# Two Helices on a Mixed Surface: A Worked Example in Binder Design

## The target and its site

The target is an SRPBCC family protein from Dothideomycetidae, a group of fungi. Proteins of this family share a fold that often encloses a pocket for nonpolar ligands.

Target sequence: MVHIHTQTEIAASPEKVREIFLDFAKLSEWHKTVFKEIHYAPGKTSPDVGDKLKVIGEGMTFEPIVVENSAQKFAWIGSLPYIFTGVHAYHFRHSQENPGNTTFVQEENFSGLLSFLMWTSMGSRTKAGFEKINADLKARAESS

The binder is a minibinder of 77 residues, with a short leading loop and two helices that meet the target.

Starting sequence: GPLPNESKEEKKQRKADIKFLRKFLKLSKKLLKLAKKNYKKAKKEGKSKKEIKDAKDEVNNWKRVIKFLKDMIYILA

Computed backbone of the complex, before any changes:
């Protein structure tokens, strides 16, 4: 199993950060690179557990299934038969260092035949992508 | 393509990963052809509804694998 983890401090409440992140219709207002578009399931305006989303990323489109959506955590699972499973979690934690603020955590666990790419060519790319999302979300949440 | 400031060692690894992915893509295309043959055979032989669905799912599974491999090669190359 391969695990990637990033975090950043955001000067905004967990509720505000979560609301911004999950409002996919406005994603392109604050982030345009790693994720170009995220679409809710057909007929939906929120990403509920069990929903299949469509994520149009830079160079790749995938359709993860939401596995958790709570006040402090949003997570999805993407899998490909035989070769790959990835569970990606977004945490909107109350900051221990800065009360009232958010410790925003991204983590992903990879398994399967092709997960080795995260040890070789794709790990640093993936982590850099998480860091770009972190920076963009921070900028949006702190400026609004 | 390469990340900014790619080292010589990182380039060698990226090229190796692309080579592996291209080989796996070739194998996956062969397995897709086999899955399609099996699906047609299941329908012609009058297999159960579940067996025919499972064979169709196998075809769709390999199509998804192939798309992922192409996307990964595109990202790295």
């Amino acid at each position: 199993m391969v695990h990637i983890h990033t975090q950043t401090e955001i000067a905004a409440s967990p509720e505000k950060v979560r609301e911004i992140f999950l409002d996919f219709a406005k994603l392109s207002e604050w982030h345009k690179t790693v994720f170009k578009e995220i679409h809710y399931a057909p007929g939906k305006t929120s990403p509920d557990v069990g929903d299949k989303l469509k994520v149009i990323g830079e160079g790749m489109t995938f359709e993860p299934i939401v596995v958790e959506n709570s006040a402090q955590k949003f997570a999805w699972i993407g899998s490909l038969p035989y070769i790959f499973t990835g569970v990606h979690a977004y945490h909107f934690r109350h900051s221990q260092e800065n009360p009232g603020n958010t410790t925003f955590v991204q983590e992903e666990n990879f398994s399967g035949l092709l997960s080795f790419l995260m040890w070789t060519s794709m790990g640093s790319r993936t982590k850099a992508g998480f860091e770009k999302i972190n920076a963009d979300l921070k900028a949006r949440a702190e400026s609004s | 393509g390469p990340l900014p400031n790619e080292s010589k060692e990182e380039k060698k690894q990226r090229k190796a990963d692309i080579k592996f992915l291209r080989k796996f893509l070739k194998l996956s295309k062969k397995l897709l052809k086999l899955a399609k043959k099996n699906y047609k055979k299941a329908k012609k032989e009058g297999k159960s509804k579940k067996e025919i669905k499972d064979a169709k799912d196998e075809v769709n599974n390999w199509k998804r694998v192939i798309k992922f491999l192409k996307d990964m090669i595109y990202i790295l190359a």

The structures are modelled, and the effect of each mutation is inferred from a structure predictor's own rating of the interface; nothing here has been measured.

The site is mostly nonpolar. Target helices supply Leu114, Phe116, Leu117 and Met122, along with the polar Thr120, Ser121 and Ser124 and the positively charged Arg125. Target strands add Met60, Leu80, Ile83 and Phe84, and nearby loops contribute Glu58, Gly59, Pro81 and Tyr82.

In the starting model, binder helix 1 places Phe20 and Phe24 near target Leu114, while Asp17 hydrogen-bonds to target Thr120 and Ser121. Binder helix 2 runs from Glu58 and Asn61, near target Tyr82, through Phe68 to Leu76, near target Met122 and Arg125. Each variant below is compared with the parent sequence, meaning the best design so far.

## The leading loop and the Pro81 loop

The first variant combines Gly1Met + Glu58Arg + Asn61Asp, and its predicted binding is unchanged, so the parent sequence stays. Residue 1 keeps its backbone hydrogen bond to target Arg125. In helix 2, Glu58 and Asn61 both hydrogen-bond to target Tyr82 in the parent; Arg58 has no lasting contact, and Asp61 keeps only target Pro81. Since the rank holds without them, those two hydrogen bonds probably count for little in the model.

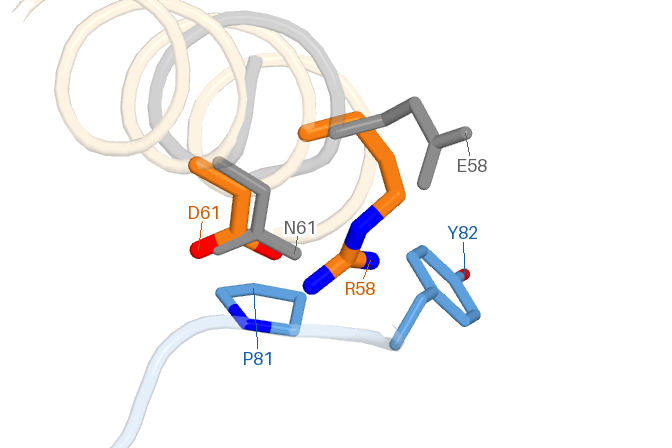
Asn61Asp and Glu58Arg near target Pro81 and Tyr82, with the old side chains gray, the new ones orange and the target blue. The close-ups each come from a single predicted structure, whose polar contacts are dashed; the text follows the consensus of the predictions, so the two can differ.

The next variant has one mutation at the same helix 2 position, Asn61Tyr, and it brings a large predicted gain. It becomes the parent sequence. Asn61 touches target Pro81 and Tyr82; Tyr61 stays against Pro81 and its side chain hydrogen-bonds to that residue's backbone. Elsewhere, binder Leu21 gains target Leu114, although Trp62, Val65 and Phe68 each lose a contact. A likely reason for the gain is that tyrosine pairs a broad aromatic ring, suited to proline, with a hydroxyl that can hydrogen-bond.

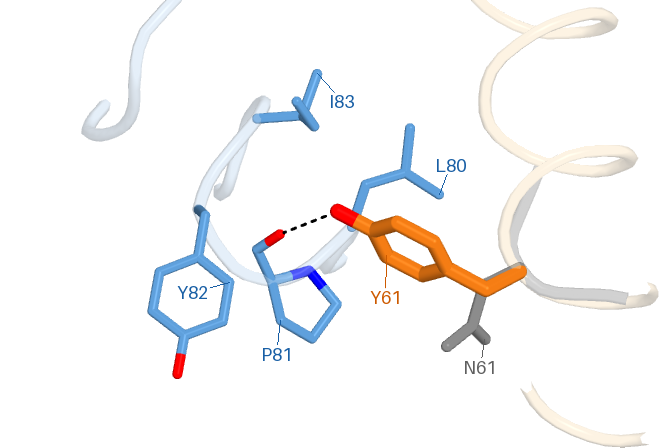
Asn61Tyr beside target Leu80, Pro81, Tyr82 and Ile83.

## The middle and end of helix 2

Phe68Tyr, midway along helix 2, ranks worse than the parent sequence, which is kept. The contacts hardly explain this: both side chains lie against target Met60, Leu80, Phe84 and Leu114. The two differ only by a hydroxyl, so the penalty may come from placing a polar group among nonpolar neighbors.

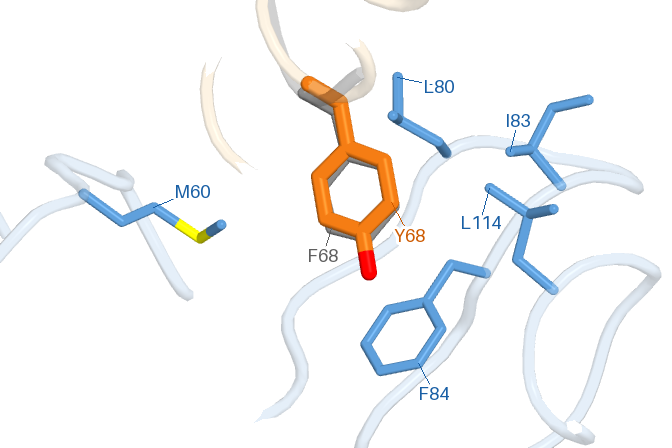
Phe68Tyr among target Met60, Leu80, Ile83, Phe84 and Leu114.

With Leu3Ile + Val65Leu + Leu76Glu, the predicted loss is large, and the parent sequence carries on. In the parent, Leu3 in the loop rests on target Arg125, Val65 only grazes target Leu80 and Ile83, and Leu76 near the end of helix 2 covers target Ser121, Met122 and Arg125. The variant's complex is modelled too uncertainly for its new contacts to be read. Glutamate could in principle attract Arg125, but it would also set a charge beside Met122; with three mutations together, none can be singled out.

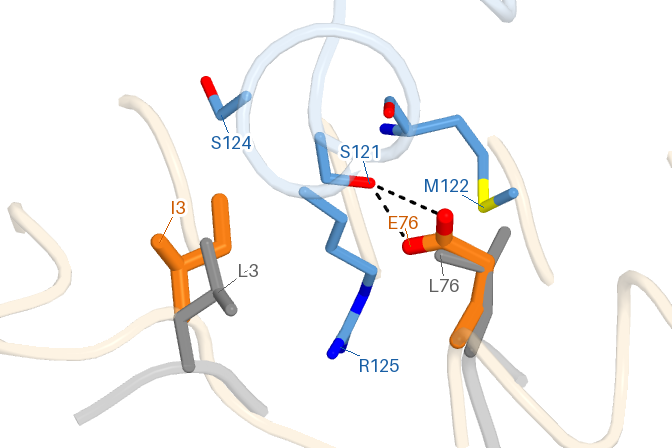
Leu76Glu and Leu3Ile near target Ser121, Met122, Ser124 and Arg125.

## Helix 1 and the Arg125 end

Phe24Pro, in the middle of helix 1, gives a large predicted loss and is set aside. Phe24 sits against target Ile83 and Leu114, whereas Pro24 makes no lasting contact, and neighboring Phe20 loses Leu114 as well. Proline is smaller than phenylalanine and tends to disrupt helices, which probably accounts for the damage.

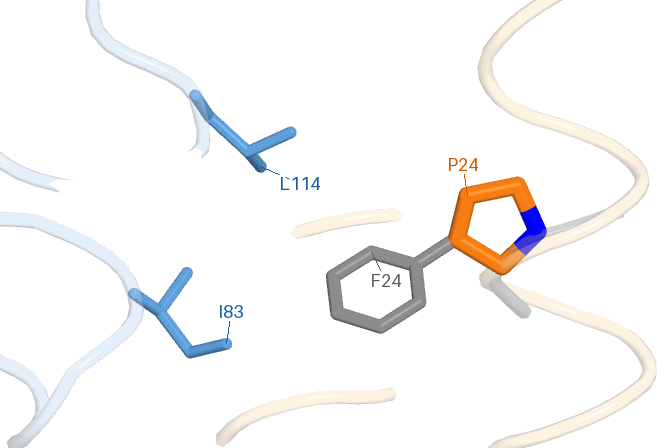
Phe24Pro facing target Ile83 and Leu114.

Leu76Lys tests the end of helix 2 on its own, and predicted binding is again greatly reduced. The parent sequence is retained. Leu76 covers target Ser121, Met122 and Arg125, but the lysine variant has no reliably placed interface to compare. Lysine swaps a nonpolar side chain for a positive charge close to the positive Arg125, a plausible source of the loss.

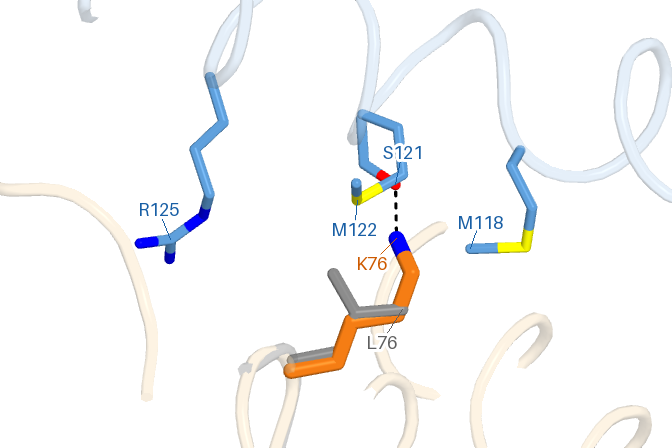
Leu76Lys near target Met118, Ser121, Met122 and Arg125.

A variant with Leu3Glu + Asp17Ala + Tyr74Phe also ranks far worse, leaving the parent sequence in place. Before the change, Leu3 lies on target Arg125 and Tyr74 on target Gly59. Asp17, in helix 1, touches target Leu117 and uses its side chain to hydrogen-bond to Thr120 and to Ser121, including the Ser121 backbone. No trustworthy contacts emerge afterward. Alanine cannot form those side-chain hydrogen bonds, which may contribute, but the three effects cannot be separated.

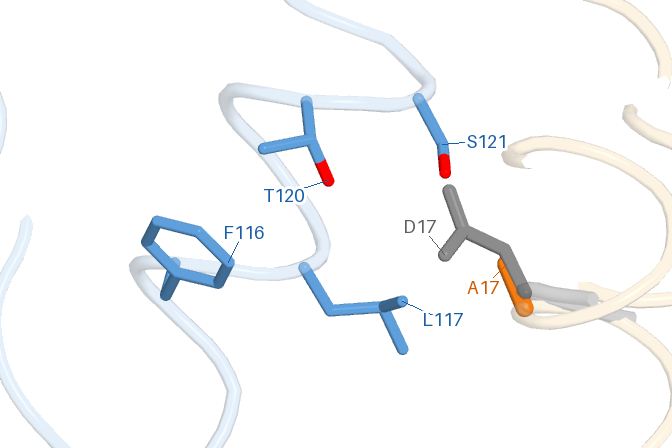
Asp17Ala beside target Phe116, Leu117, Thr120 and Ser121.

Leu21Lys + Phe68Val + Leu76Val is another combination with a large predicted loss, and it is not carried forward. In the parent, helix 1 residue Leu21 meets target Leu114 and Leu117, Phe68 meets Met60, Leu80, Phe84 and Leu114, and Leu76 meets Ser121, Met122 and Arg125. The variant's interface is too poorly defined to show what replaces them. One mutation adds a charge and two shrink nonpolar side chains, so all three could plausibly weaken a nonpolar surface, in unknown proportions.

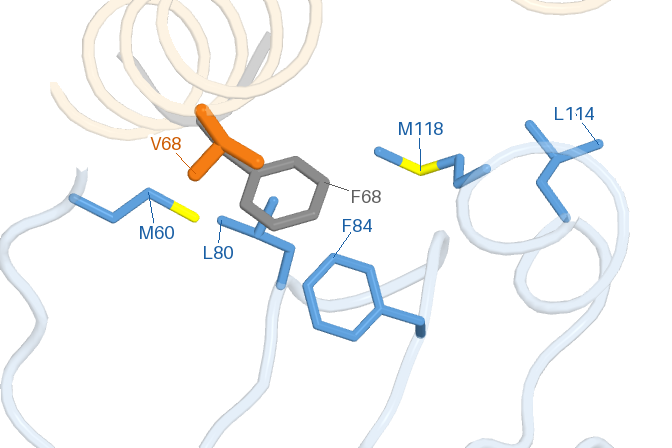
Phe68Val near target Met60, Leu80, Phe84, Leu114 and Met118.

## The Gly59 and Met60 edge

In the variant Lys30Arg + Leu69Val + Asp71Ser, predicted binding is improved, and this sequence becomes the parent. Residue 30 in helix 1 has no lasting target contact before or after, and residue 69 in helix 2 just brushes target Leu114 in both models. At position 71 the contact with target Met60 remains, while the serine side chain adds a hydrogen bond to the backbone of Gly59. Binder Val65 also settles on target Leu80 and Ile83, and Met72 reaches Leu117. Replacing a charged side chain with a small polar one may suit this edge, but the gain belongs to the trio, not demonstrably to Ser71.

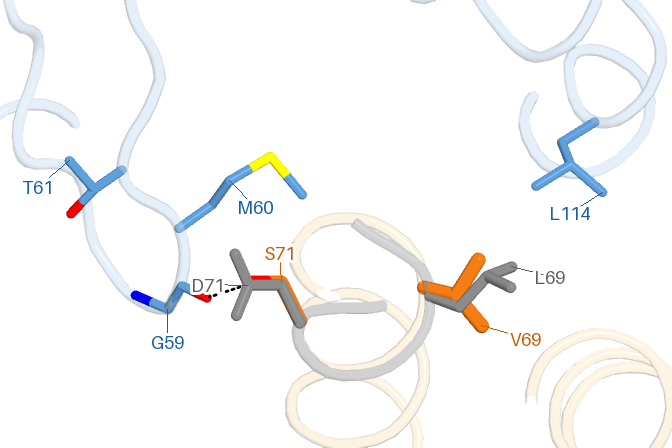
Asp71Ser and Leu69Val near target Gly59, Met60, Thr61 and Leu114.

## Across both helices

Arg14Trp, on helix 1, ranks worse than the parent sequence, which stays. Arg14 sits near target Arg125, a pairing of like charges, so removing it might be expected to help. Trp14, however, makes only slight contact with target Ser121 and Arg125, and on helix 2 Tyr61 loses Leu80 while Val65 loses Leu80 and Ile83. Those distant losses fit the lower rank, though the contacts do not show why they occur.

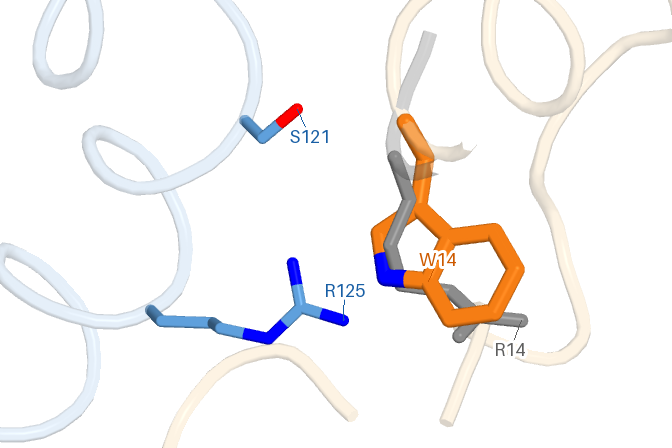
Arg14Trp near target Ser121 and Arg125.

Phe68Ile returns to the middle of helix 2, with predicted binding reduced and the parent sequence unchanged. Ile68 still touches target Met60 and Leu80 but gives up Phe84 and Leu114. Binder Met72 picks up both of those residues while letting go of Met60, and Ile75 loses Gly59. The likely reason is size: isoleucine is smaller than phenylalanine and lacks its aromatic ring.

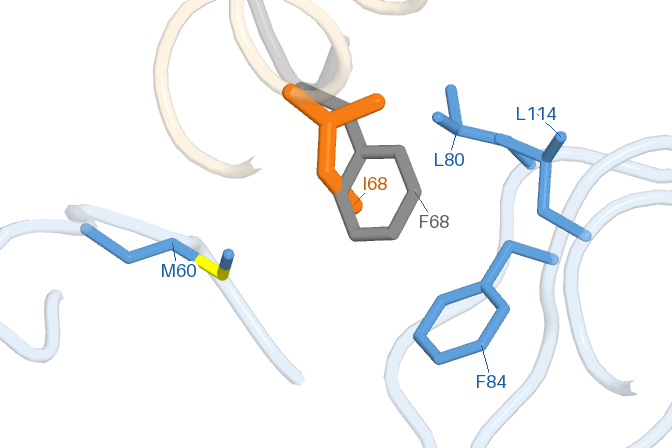
Phe68Ile among target Met60, Leu80, Phe84 and Leu114.

Gln13Asp, near the start of helix 1, leaves predicted binding unchanged, and the parent sequence is kept. Both side chains rest against target Thr120, and binder Ile75 gains a contact with Arg125. The model seems indifferent to which of these polar side chains sits beside a polar threonine.

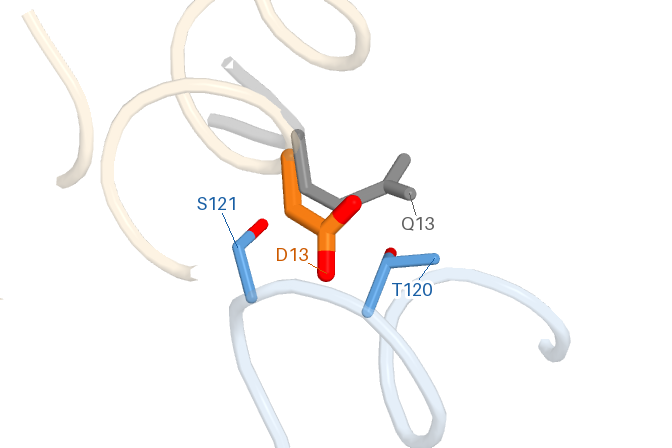
Gln13Asp beside target Thr120 and Ser121.

For Leu3Val + Arg14Gly + Leu76Phe, the result is a predicted loss, and the parent sequence holds. Val3 has no lasting contact where Leu3 touched target Arg125, and Gly14 merely skims Ser121. Phe76 keeps target Met122 and Arg125 but drops Ser121. Further away, Gly1 loses its backbone hydrogen bond to Arg125, and Asp17 loses its hydrogen bond to the Ser121 backbone. Smaller side chains at positions 3 and 14 may loosen this end, but no single mutation can be blamed.

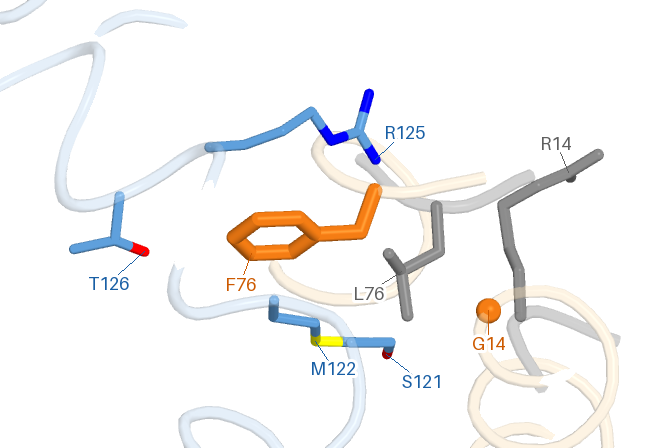
Leu76Phe and Arg14Gly near target Ser121, Met122, Arg125 and Thr126.

Lys67Ile, on helix 2, produces no change in predicted binding, so the parent sequence remains. Lys67 only grazes target Thr61, and Ile67 makes no lasting contact. The variant also loses the hydrogen bond from Ser71 to the Gly59 backbone without dropping in rank, which suggests that this bond is not decisive in the model.

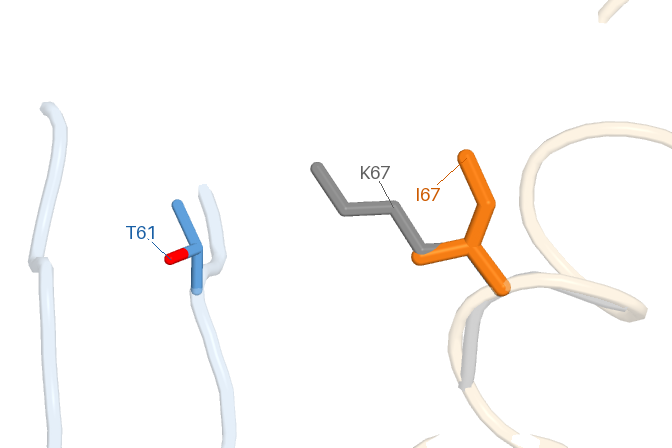
Lys67Ile near target Thr61.

Tyr61Val revisits the Pro81 contact, and the predicted loss is large; the parent sequence keeps its tyrosine. Val61 still touches target Pro81 but loses Leu80 and the side-chain hydrogen bond to the Pro81 backbone. Binder Phe24, Val65 and Met72 each lose a contact too. Valine has neither an aromatic ring nor a hydroxyl, a probable reason for the drop.

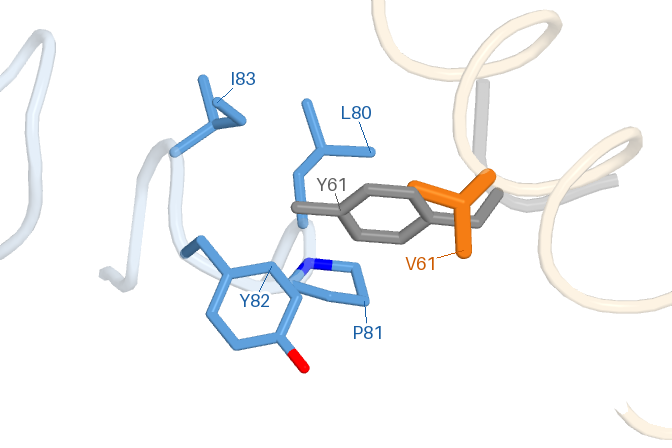
Tyr61Val beside target Leu80, Pro81, Tyr82 and Ile83.

Phe20Glu, on helix 1, ranks far worse and is not adopted. Phe20 lies on target Leu114 and Phe116, while Glu20 has no lasting contact with either. On helix 2, Tyr61 and Val65 also lose Leu80. A negative charge is presumably a poor match for two nonpolar target residues.

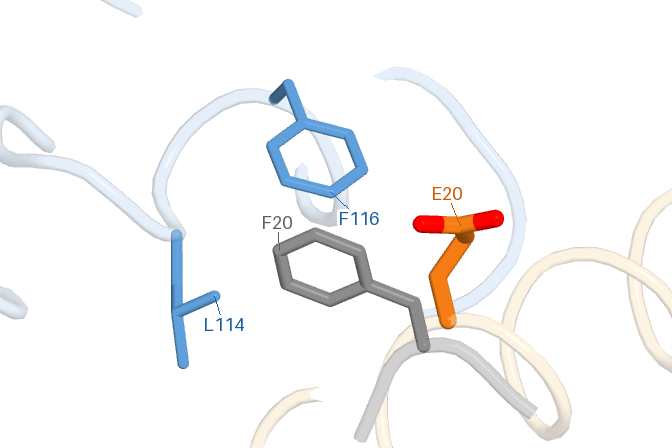
Phe20Glu facing target Leu114 and Phe116.

## The complete interface

The best sequence overall is the parent left standing after these comparisons. It carries Lys30Arg + Asn61Tyr + Leu69Val + Asp71Ser, and its predicted binding is greatly improved over the starting sequence.

Final sequence: GPLPNESKEEKKQRKADIKFLRKFLKLSKRLLKLAKKNYKKAKKEGKSKKEIKDAKDEVNYWKRVIKFVKSMIYILA

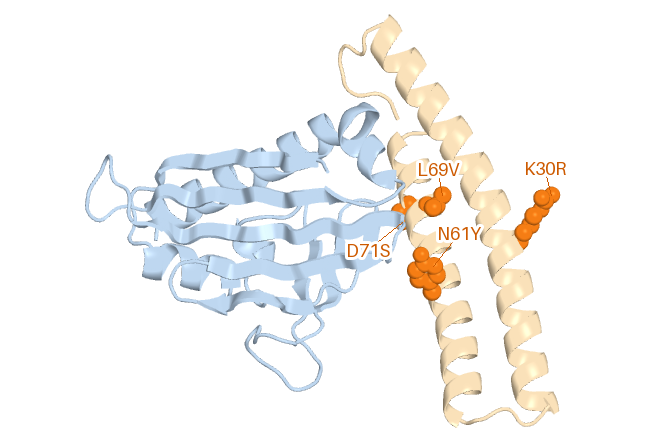
The whole final complex, with the target pale blue, the binder pale orange and the side chains that differ from the start shown as orange spheres.

## What this target wants from a binder

The predictions favor large nonpolar side chains against the target's nonpolar center. Phenylalanine at binder positions 20 and 24 covers Leu114 and its neighbors, and replacing it with glutamate or proline, respectively, is costly. At position 68, phenylalanine is preferred to both tyrosine and isoleucine; valine also appears in a failing combination.

Near Pro81, position 61 favors tyrosine, which offers both a ring and a hydrogen-bonding side chain. Asparagine and valine rank far lower there, and aspartate, tried only in a group, brings no gain over asparagine.

Near Met122 and Arg125, position 76 favors leucine. Lysine alone is clearly unfavorable; glutamate, valine and phenylalanine also accompany losses, but always with other mutations. Asp17 is worth keeping for its hydrogen bonds to Thr120 and Ser121, though its value is never isolated. Arg14 is best left alone despite its like charge near Arg125, since tryptophan does worse.

Serine at position 71 is a reasonable choice beside Gly59 and Met60, with its share of the credit unsettled. Positions 13 and 67 tolerate the changes tried, leaving room to adjust other properties. Above all, the predictions advise against putting charge, or a helix-disrupting proline, where the binder covers the target's nonpolar residues.